# A nanobody on the strands and loops of a Corallococcus protease

The surface this nanobody covers is a stretch of beta strands bordered by loops, several of them containing proline. It mixes hydrophobic side chains with polar groups and exposed backbone. The target is a protease from Corallococcus, and the sequence may represent just one of its domains.

Target sequence: MFVLLALGLGSAGCSAPNHQPIIHAGPRPLGSPSTPGGLKFEEGTVIQLQLEVTDEDNDEIFYRWSQQPPNPAGVFSDPHTATPTWTVPAPPDDPNQSILLYVEVEDHNGGVLVGQSPSLYILPKQQ

Starting nanobody (VHH): EVQLVESGGGLVQPGGSLTLSCAASGFTFSNDFMAWYRQAPGKKRELVAGIYNNGGTEYMDSVKGRFTISRDNAKNSVYLQMNSLRAEDTAVYYCATPVFINDRQETVWGQGTLVTVSS

This is the structural model for those sequences.
Amino acid sequence: MFVLLALGLGSAGCSAPNHQPIIHAGPRPLGSPSTPGGLKFEEGTVIQLQLEVTDEDNDEIFYRWSQQPPNPAGVFSDPHTATPTWTVPAPPDDPNQSILLYVEVEDHNGGVLVGQSPSLYILPKQQ
Amino acid sequence: EVQLVESGGGLVQPGGSLTLSCAASGFTFSNDFMAWYRQAPGKKRELVAGIYNNGGTEYMDSVKGRFTISRDNAKNSVYLQMNSLRAEDTAVYYCATPVFINDRQETVWGQGTLVTVSS
């Protein structure tokens, strides 16, 4: 019976504990300094992002990257991977406006965590 | 020391309203993402609402239009206004913020405040 086989599958691998994932490094530009003053990047720079996550249950980890404010918009290479690149947008109208990058980290067991980058400031492209 | 203390939970009937408060200390509030999470019995902790340093907000789909997150940087506080409460909103609600310690990020959690929606 098809239904009986499906019921058996549900019980065999579903006893894992519900633990939050743990962020060990990042989210931040790879190789960036650990300083509180924020980071500066020239428009058009392709930034490799760093993020290291551990899940005590060894569950598959899902990612969703975003920025705030949403404009001016940079470009993630793939916002659903651990370490995408982010291409720096044109500077905002206010030169003191920072951009923050966020990553939602989810472990399929409902453990969700939000990581936050250092403040990023955009420098105009050099001529 | 970074601390978060939630308050305002309680028992409320379906359709009712509550305001949750989160008081923060030990850090500069204006540059941090602040969020409300909730965890129902037997369920996973889920992100309910977040507020960014610039005042931008996000919500899980099931609470959009019913819940409003806000912040008061002068009082170092974050609020969650919950309206049109439903039984499925019953949970322990937690305030949380990411904090960098050197090149490690840690999430600071409050102790939680229980919201029960029951007739």
């Amino acid at each position: 019976m098809f239904v009986l086989l499906a019921l058996g599958l549900g019980s065999a691998g579903c006893s894992a504990p519900n633990h939050q994932p743990i962020i060990h490094a990042g989210p931040r530009p790879l190789g960036s300094p650990s300083t509180p003053g924020g980071l500066k990047f020239e428009e058009g720079t392709v930034i490799q992002l760093q993020l290291e996550v551990t899940d005590e249950d060894n569950d598959e980890i899902f990612y969703r990257w975003s920025q705030q404010p949403p404009n001016p918009a940079g470009v993630f290479s793939d916002p659903h991977t651990a370490t995408p690149t982010w291409t720096v947008p044109a500077p905002p109208d206010d030169p003191n406006q920072s951009i923050l990058l966020y990553v939602e980290v989810e472990d399929h067991n409902g453990g969700v965590l939000v990581g936050q980058s250092p403040s990023l400031y955009i420098l105009p492209k050099q001529q | 020391e970074v601390q978060l203390v939630e308050s305002g939970g309680g028992l409320v009937q379906p359709g009712g309203s509550l305001t949750l408060s989160c008081a923060a200390s030990g850090f500069t509030f204006s540059n941090d993402f602040m969020a409300w999470y909730r965890q129902a019995p037997g369920k996973k902790r889920e992100l309910v609402a977040g507020i960014y340093n610039n005042g931008g907000t996000e919500y899980m789909d099931s609470v959009k239009g019913r819940f409003t997150i806000s912040r008061d940087n002068a009082k170092n506080s974050v609020y969650l206004q919950m309206n049109s409460l439903r039984a499925e909103d019953t949970a322990v609600y937690y305030c949380a913020t990411p904090v960098f310690i050197n090149d490690r990020q840690e999430t600071v959690w409050g102790q939680g405040t229980l919201v029960t929606v029951s007739s």

All structures and changes in binding described here are predicted by computation, and none is measured. Residues are numbered sequentially along each chain, without an antibody numbering scheme.

In the starting model, the binder's CDR1 loop meets target Y102, V114 and Q116, while CDR2 lies by target Q68 and Y102. CDR3 follows the target from L113 to P118 and reaches G26, and the framework covers the area around target V112. Each variant is made from the best design so far, called the reference, and compared with it.

## CDR3 and CDR2 at the borders of the site

D103->R, in CDR3, is predicted to be very harmful. The binder's aspartate only grazes target A25, G26, R28 and S34, yet with arginine the complex cannot be modelled reliably. A likely reason is that a longer, positive side chain now faces the positive target R28, so charge can matter even where contact is light. The starting design remains the reference.

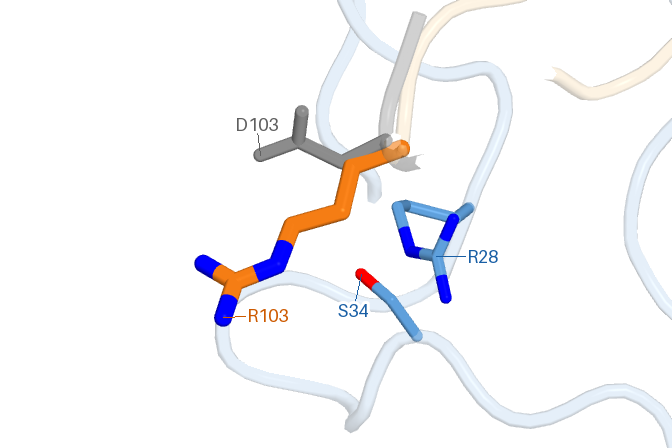
D103->R, laid onto the reference pose near target R28 and S34, with the old side chain gray, the new one orange and target residues blue. Throughout, dashed lines are the polar contacts of just the one model drawn; only those that persist from model to model count as bonds in the text.

Y52->T, in CDR2, ranks lower. The tyrosine rests against target Q68 and Y102, whereas the threonine variant has no dependable placement. A short, branched side chain probably cannot span the distance or supply the broad face of a ring. The binder keeps Y52.

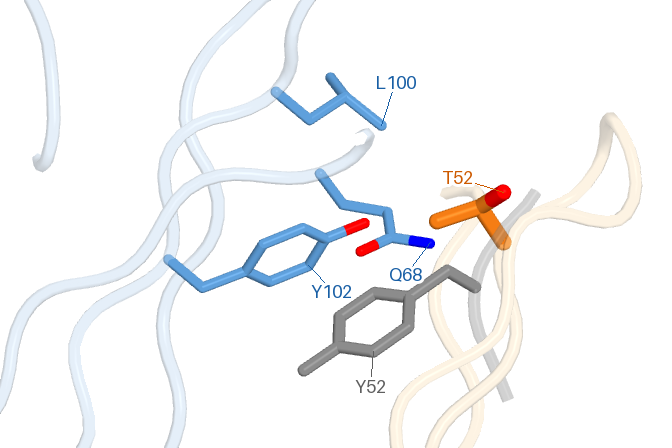
Y52->T beside target Q68, L100 and Y102.

With F100->W, in CDR3, predicted binding is improved. The phenylalanine sits against target G26, S117 and P118. Tryptophan keeps these contacts, extends to target P27 and R28, and forms a hydrogen bond to the backbone of target Q116. Its larger ring system, which carries an NH donor, seems well suited to a site offering both proline surfaces and accessible backbone. This variant becomes the reference.

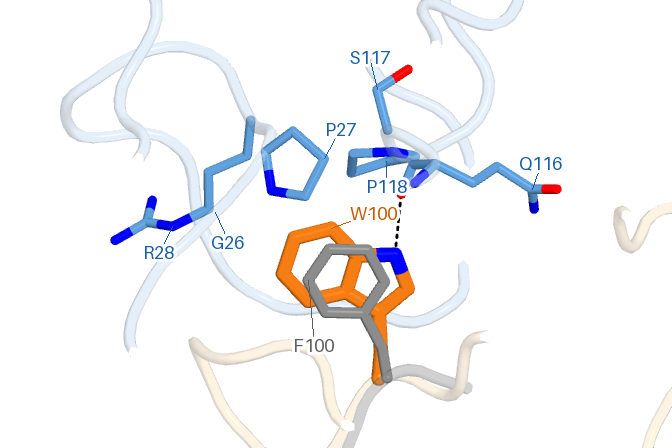
F100->W among target G26, P27, R28, Q116, S117 and P118.

## The strand carrying target V114 and Q116

P98->R, near the base of CDR3, is predicted to weaken binding greatly. The proline lies against target Q116, and its replacement leaves no trustworthy model of the complex. Arginine may be too bulky so close to the strand, or the loop may need the backbone restraint that proline provides. This variant cannot separate the two explanations, and P98 stays.

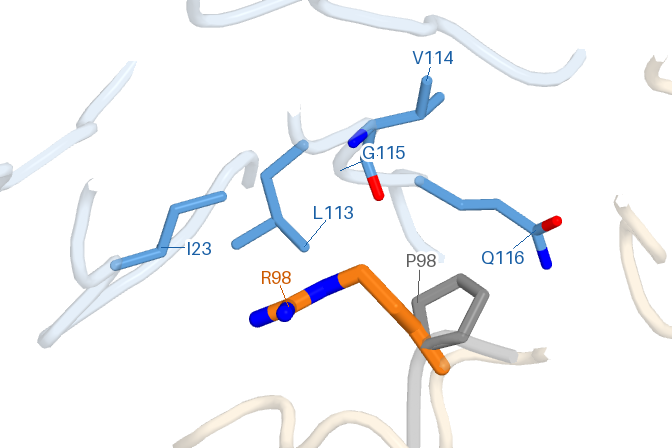
P98->R near target I23, L113, V114, G115 and Q116.

F33->Y, in CDR1, leaves predicted binding essentially unchanged. Either ring contacts target Y102 and V114, and the hydrogen bond from this residue's backbone to target Q116 persists. The added hydroxyl finds no evident partner, while elsewhere binder R45 loses its contact with target Q20. The reference retains F33.

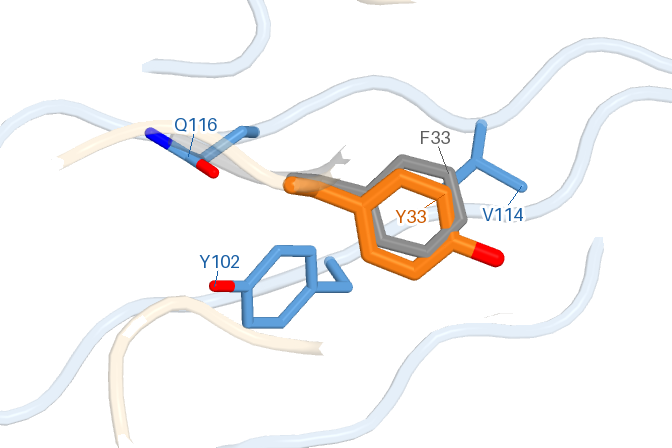
F33->Y with target Y102, V114 and Q116.

## CDR2 and CDR1 around target Q68, Y102 and Q116

G56->I, in CDR2, is predicted to be helpful. The glycine has no consistent contact with the target, and isoleucine only brushes target Q68 and P70. Farther away, binder framework residue K44 gains a hydrogen bond to the backbone of target H19 and a salt bridge with target D107. The local contact seems too light to explain the result alone, so the benefit may be partly indirect, perhaps through a less flexible CDR2. I56 is carried forward with W100.

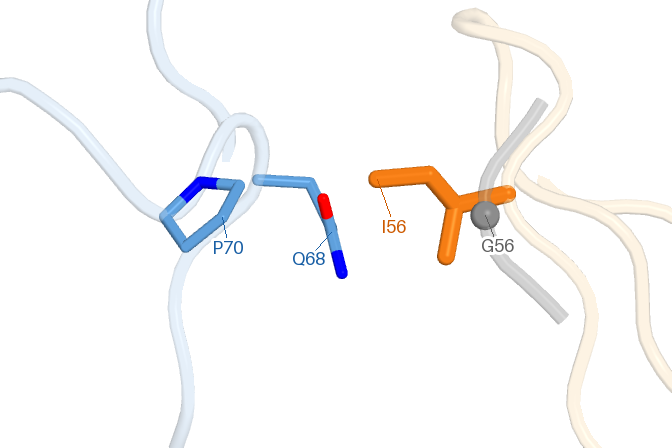
G56->I next to target Q68 and P70.

Predicted binding is reduced by N53->L, also in CDR2. The asparagine lightly touches target L100 and Y102, but leucine makes no lasting contact. The binder shifts on the target, losing the hydrogen bonds from its D32 to target Q116 and from its K44 to the backbone of target H19. Nearby hydrophobic residues apparently do not guarantee that a leucine can fit against them. The mutation is set aside.

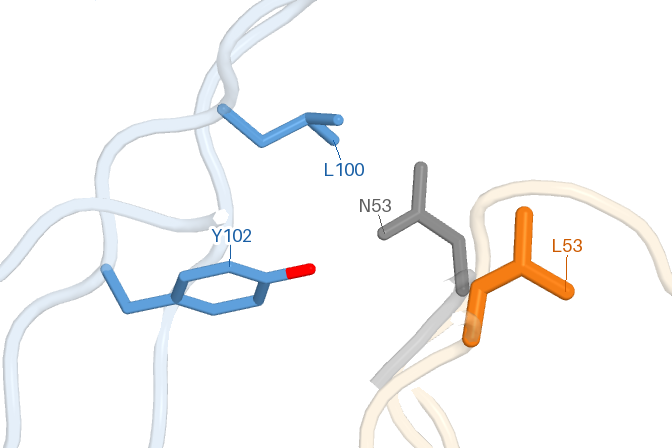
N53->L beside target L100 and Y102.

N53->D ranks lower than the reference. Aspartate is almost the same shape as asparagine, yet it also gives up the light contact with target L100 and Y102, and the binder again moves. Taken together, the two substitutions suggest that this position suits a small, neutral polar side chain, possibly because the amide supports the shape of the loop. N53 is retained.

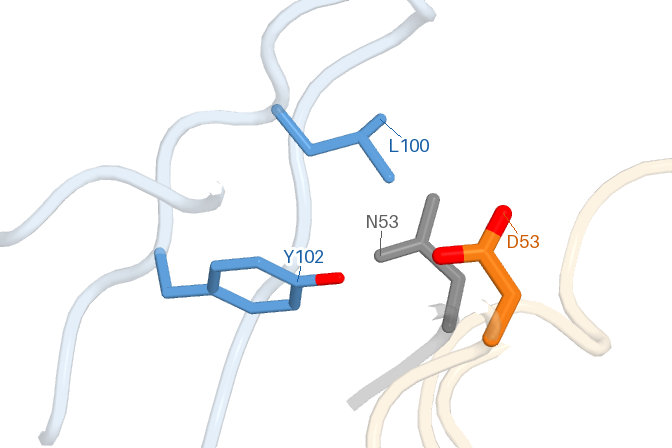
N53->D beside target L100 and Y102.

D32->N, in CDR1, is predicted to strengthen binding. The aspartate forms a hydrogen bond to target Q116, which the asparagine merely skims. However, the binder settles into a different position, in which its D103 gains a salt bridge with target R28 and a hydrogen bond to target S34. These distant gains plausibly outweigh the local loss, and they fit the earlier result of reversing the charge at binder position 103. N32 joins the reference.

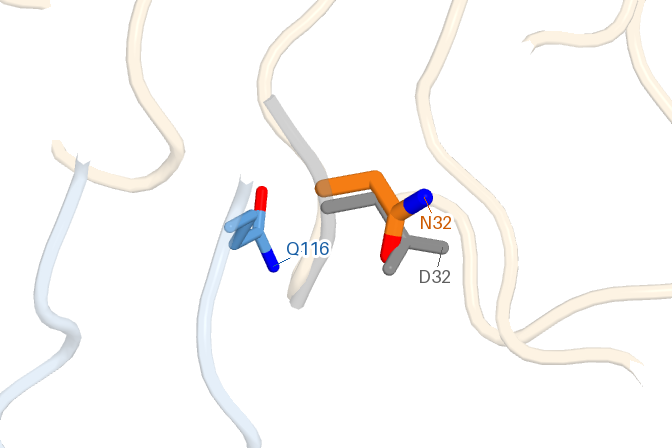
D32->N with target Q116.

N54->G, in CDR2, is predicted to be harmless, ranking about level with the reference. The asparagine's hydrogen bond to target Q68 disappears, and glycine makes no stable contact of its own. Elsewhere, binder K44 gains a salt bridge with target D57, binder N53 a hydrogen bond to target Y102, and binder W109 a contact with target L113. These may offset the loss, but with no net gain the reference keeps N54.

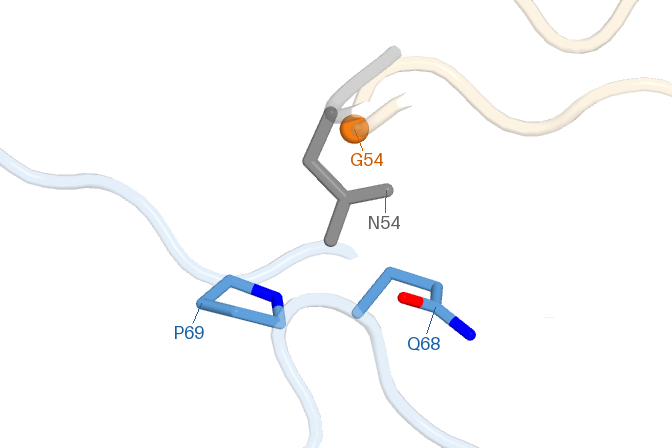
N54->G near target Q68 and P69.

With N54->D, predicted binding is sharply reduced. Where the asparagine bonds to target Q68, the aspartate variant yields no convincing bound arrangement. Losing that bond is unlikely to be the whole cause, since glycine loses it without penalty. The negative charge is a more plausible cause, because a carboxylate is costly to shield from water without a suitable partner. The reference is unchanged.

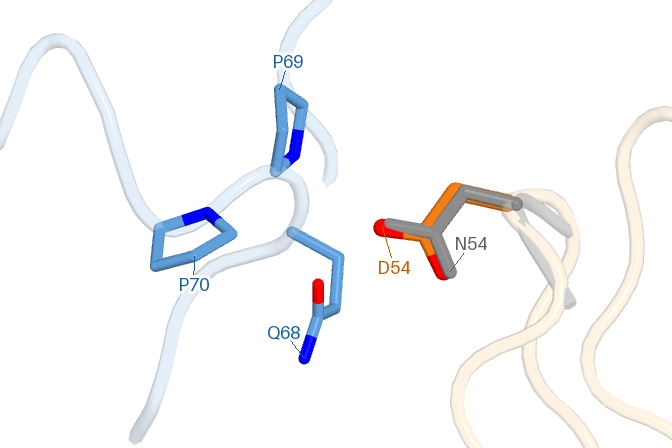
N54->D, laid onto the reference pose near target Q68, P69 and P70.

## CDR3 beside target I23 and H24

Q105->M, in CDR3, ranks higher. The glutamine lies on target G115 and Q116 and forms a hydrogen bond to the latter's backbone. Methionine gives up that bond, keeps the packing and also reaches target I23. The binder shifts, and its D103 gains a hydrogen bond to the backbone of target S34. A flexible, nonpolar side chain against isoleucine appears to be worth more here than the polar contact, although the repositioning may contribute. M105 enters the reference.

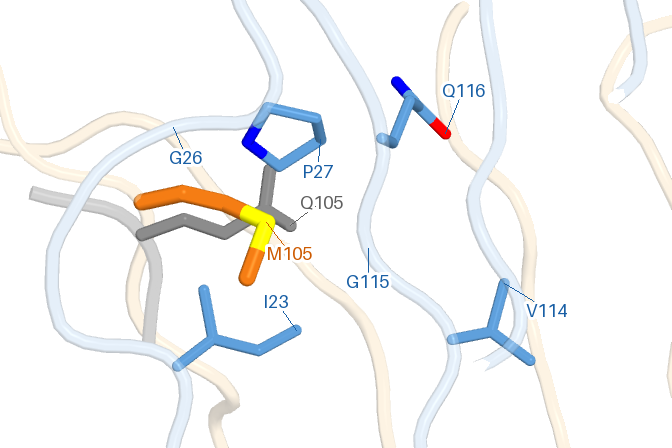
Q105->M among target I23, G26, P27, V114, G115 and Q116.

R104->Q, at the neighbouring CDR3 position, makes no appreciable difference to predicted binding. Both side chains make only glancing contact with target H24, which suggests that the positive charge contributes little at this spot. R104 stays.

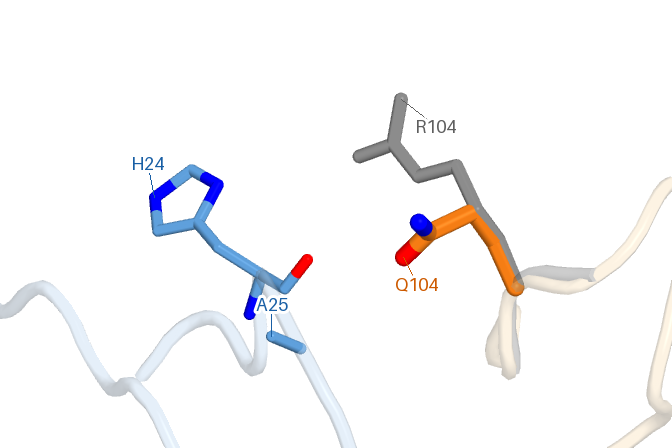
R104->Q next to target H24 and A25.

M105->N is predicted to be harmful. Asparagine contacts target P27 and Q116 and restores the hydrogen bond to the Q116 backbone, while binder W100 gains packing against that same residue. However, methionine's contacts with target I23 and G115 are lost, as is the bond from binder D103 to the backbone of target S34. Both amides tried at position 105 make a backbone hydrogen bond and both rank below methionine, so nonpolar reach seems to matter more. The reference keeps M105.

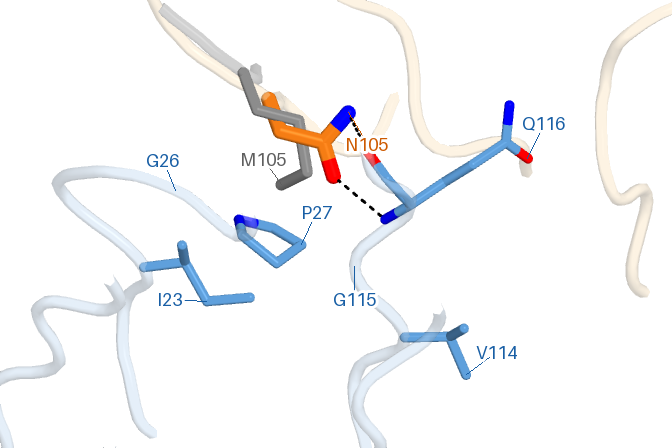
M105->N among target I23, G26, P27, V114, G115 and Q116.

## CDR2 against target Q68 and Y102

After Y52->F, in CDR2, predicted binding is about the same. Phenylalanine rests on target Q68 and Y102 just as tyrosine does. Read alongside the threonine variant, this suggests that the ring does the work and the hydroxyl is dispensable. Y52 remains in the reference.

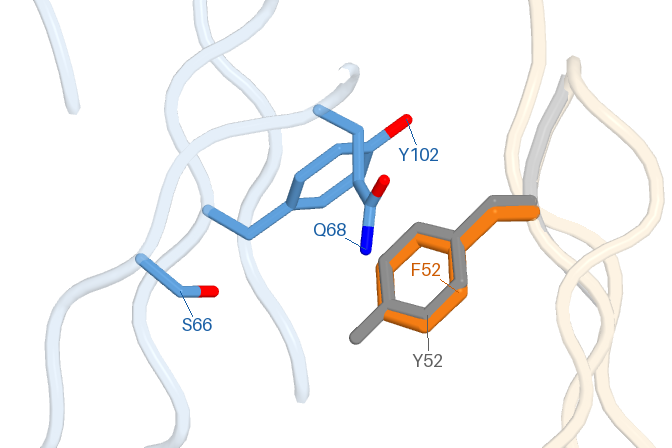
Y52->F beside target S66, Q68 and Y102.

## The interface as a whole

The best design of the series carries D32->N + G56->I + F100->W + Q105->M. It ranks far higher than the start, and its interface is predicted with confidence.

Final sequence: EVQLVESGGGLVQPGGSLTLSCAASGFTFSNNFMAWYRQAPGKKRELVAGIYNNGITEYMDSVKGRFTISRDNAKNSVYLQMNSLRAEDTAVYYCATPVWINDRMETVWGQGTLVTVSS

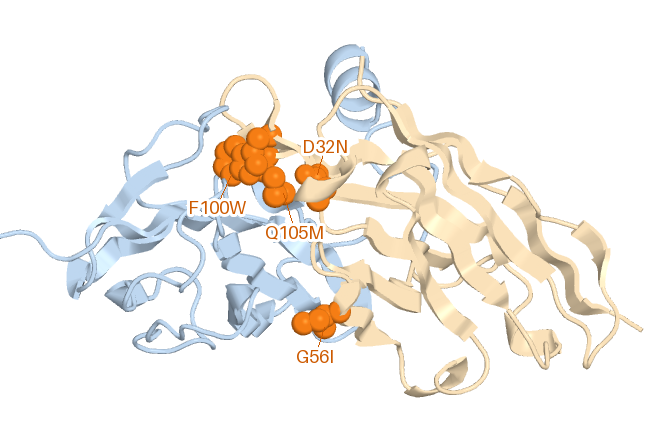
The whole final complex, with the target pale blue, the binder pale orange and the side chains that differ from the start as orange spheres.

The predictions favor a CDR3 that combines broad packing with a well-placed charge. That means tryptophan at binder position 100, between the target's G26 to R28 loop and its S117 and P118, and a long nonpolar side chain at binder position 105 that reaches target I23. It also means aspartate at binder position 103, facing target R28 and S34, and proline at binder position 98, against target Q116.

Across the strands, the models favor aromatic rings at binder positions 33 and 52, around target Y102, where phenylalanine and tyrosine serve about equally. Asparagine is preferred at binder positions 32 and 53, either asparagine or glycine suits 54, and isoleucine ranks above glycine at 56. The framework also takes part in the modelled interface, with binder Y37 and L47 at target V112, binder K44 at target H19 and D107, and binder R45 at target Q20, although no variant tests these positions.

The predictions argue against arginine at binder position 98 or 103, aspartate at 53 or 54, leucine at 53, and shrinking the ring at 52 to threonine. At 105, they disfavor trading nonpolar contact for an amide, even one that forms a hydrogen bond to the target.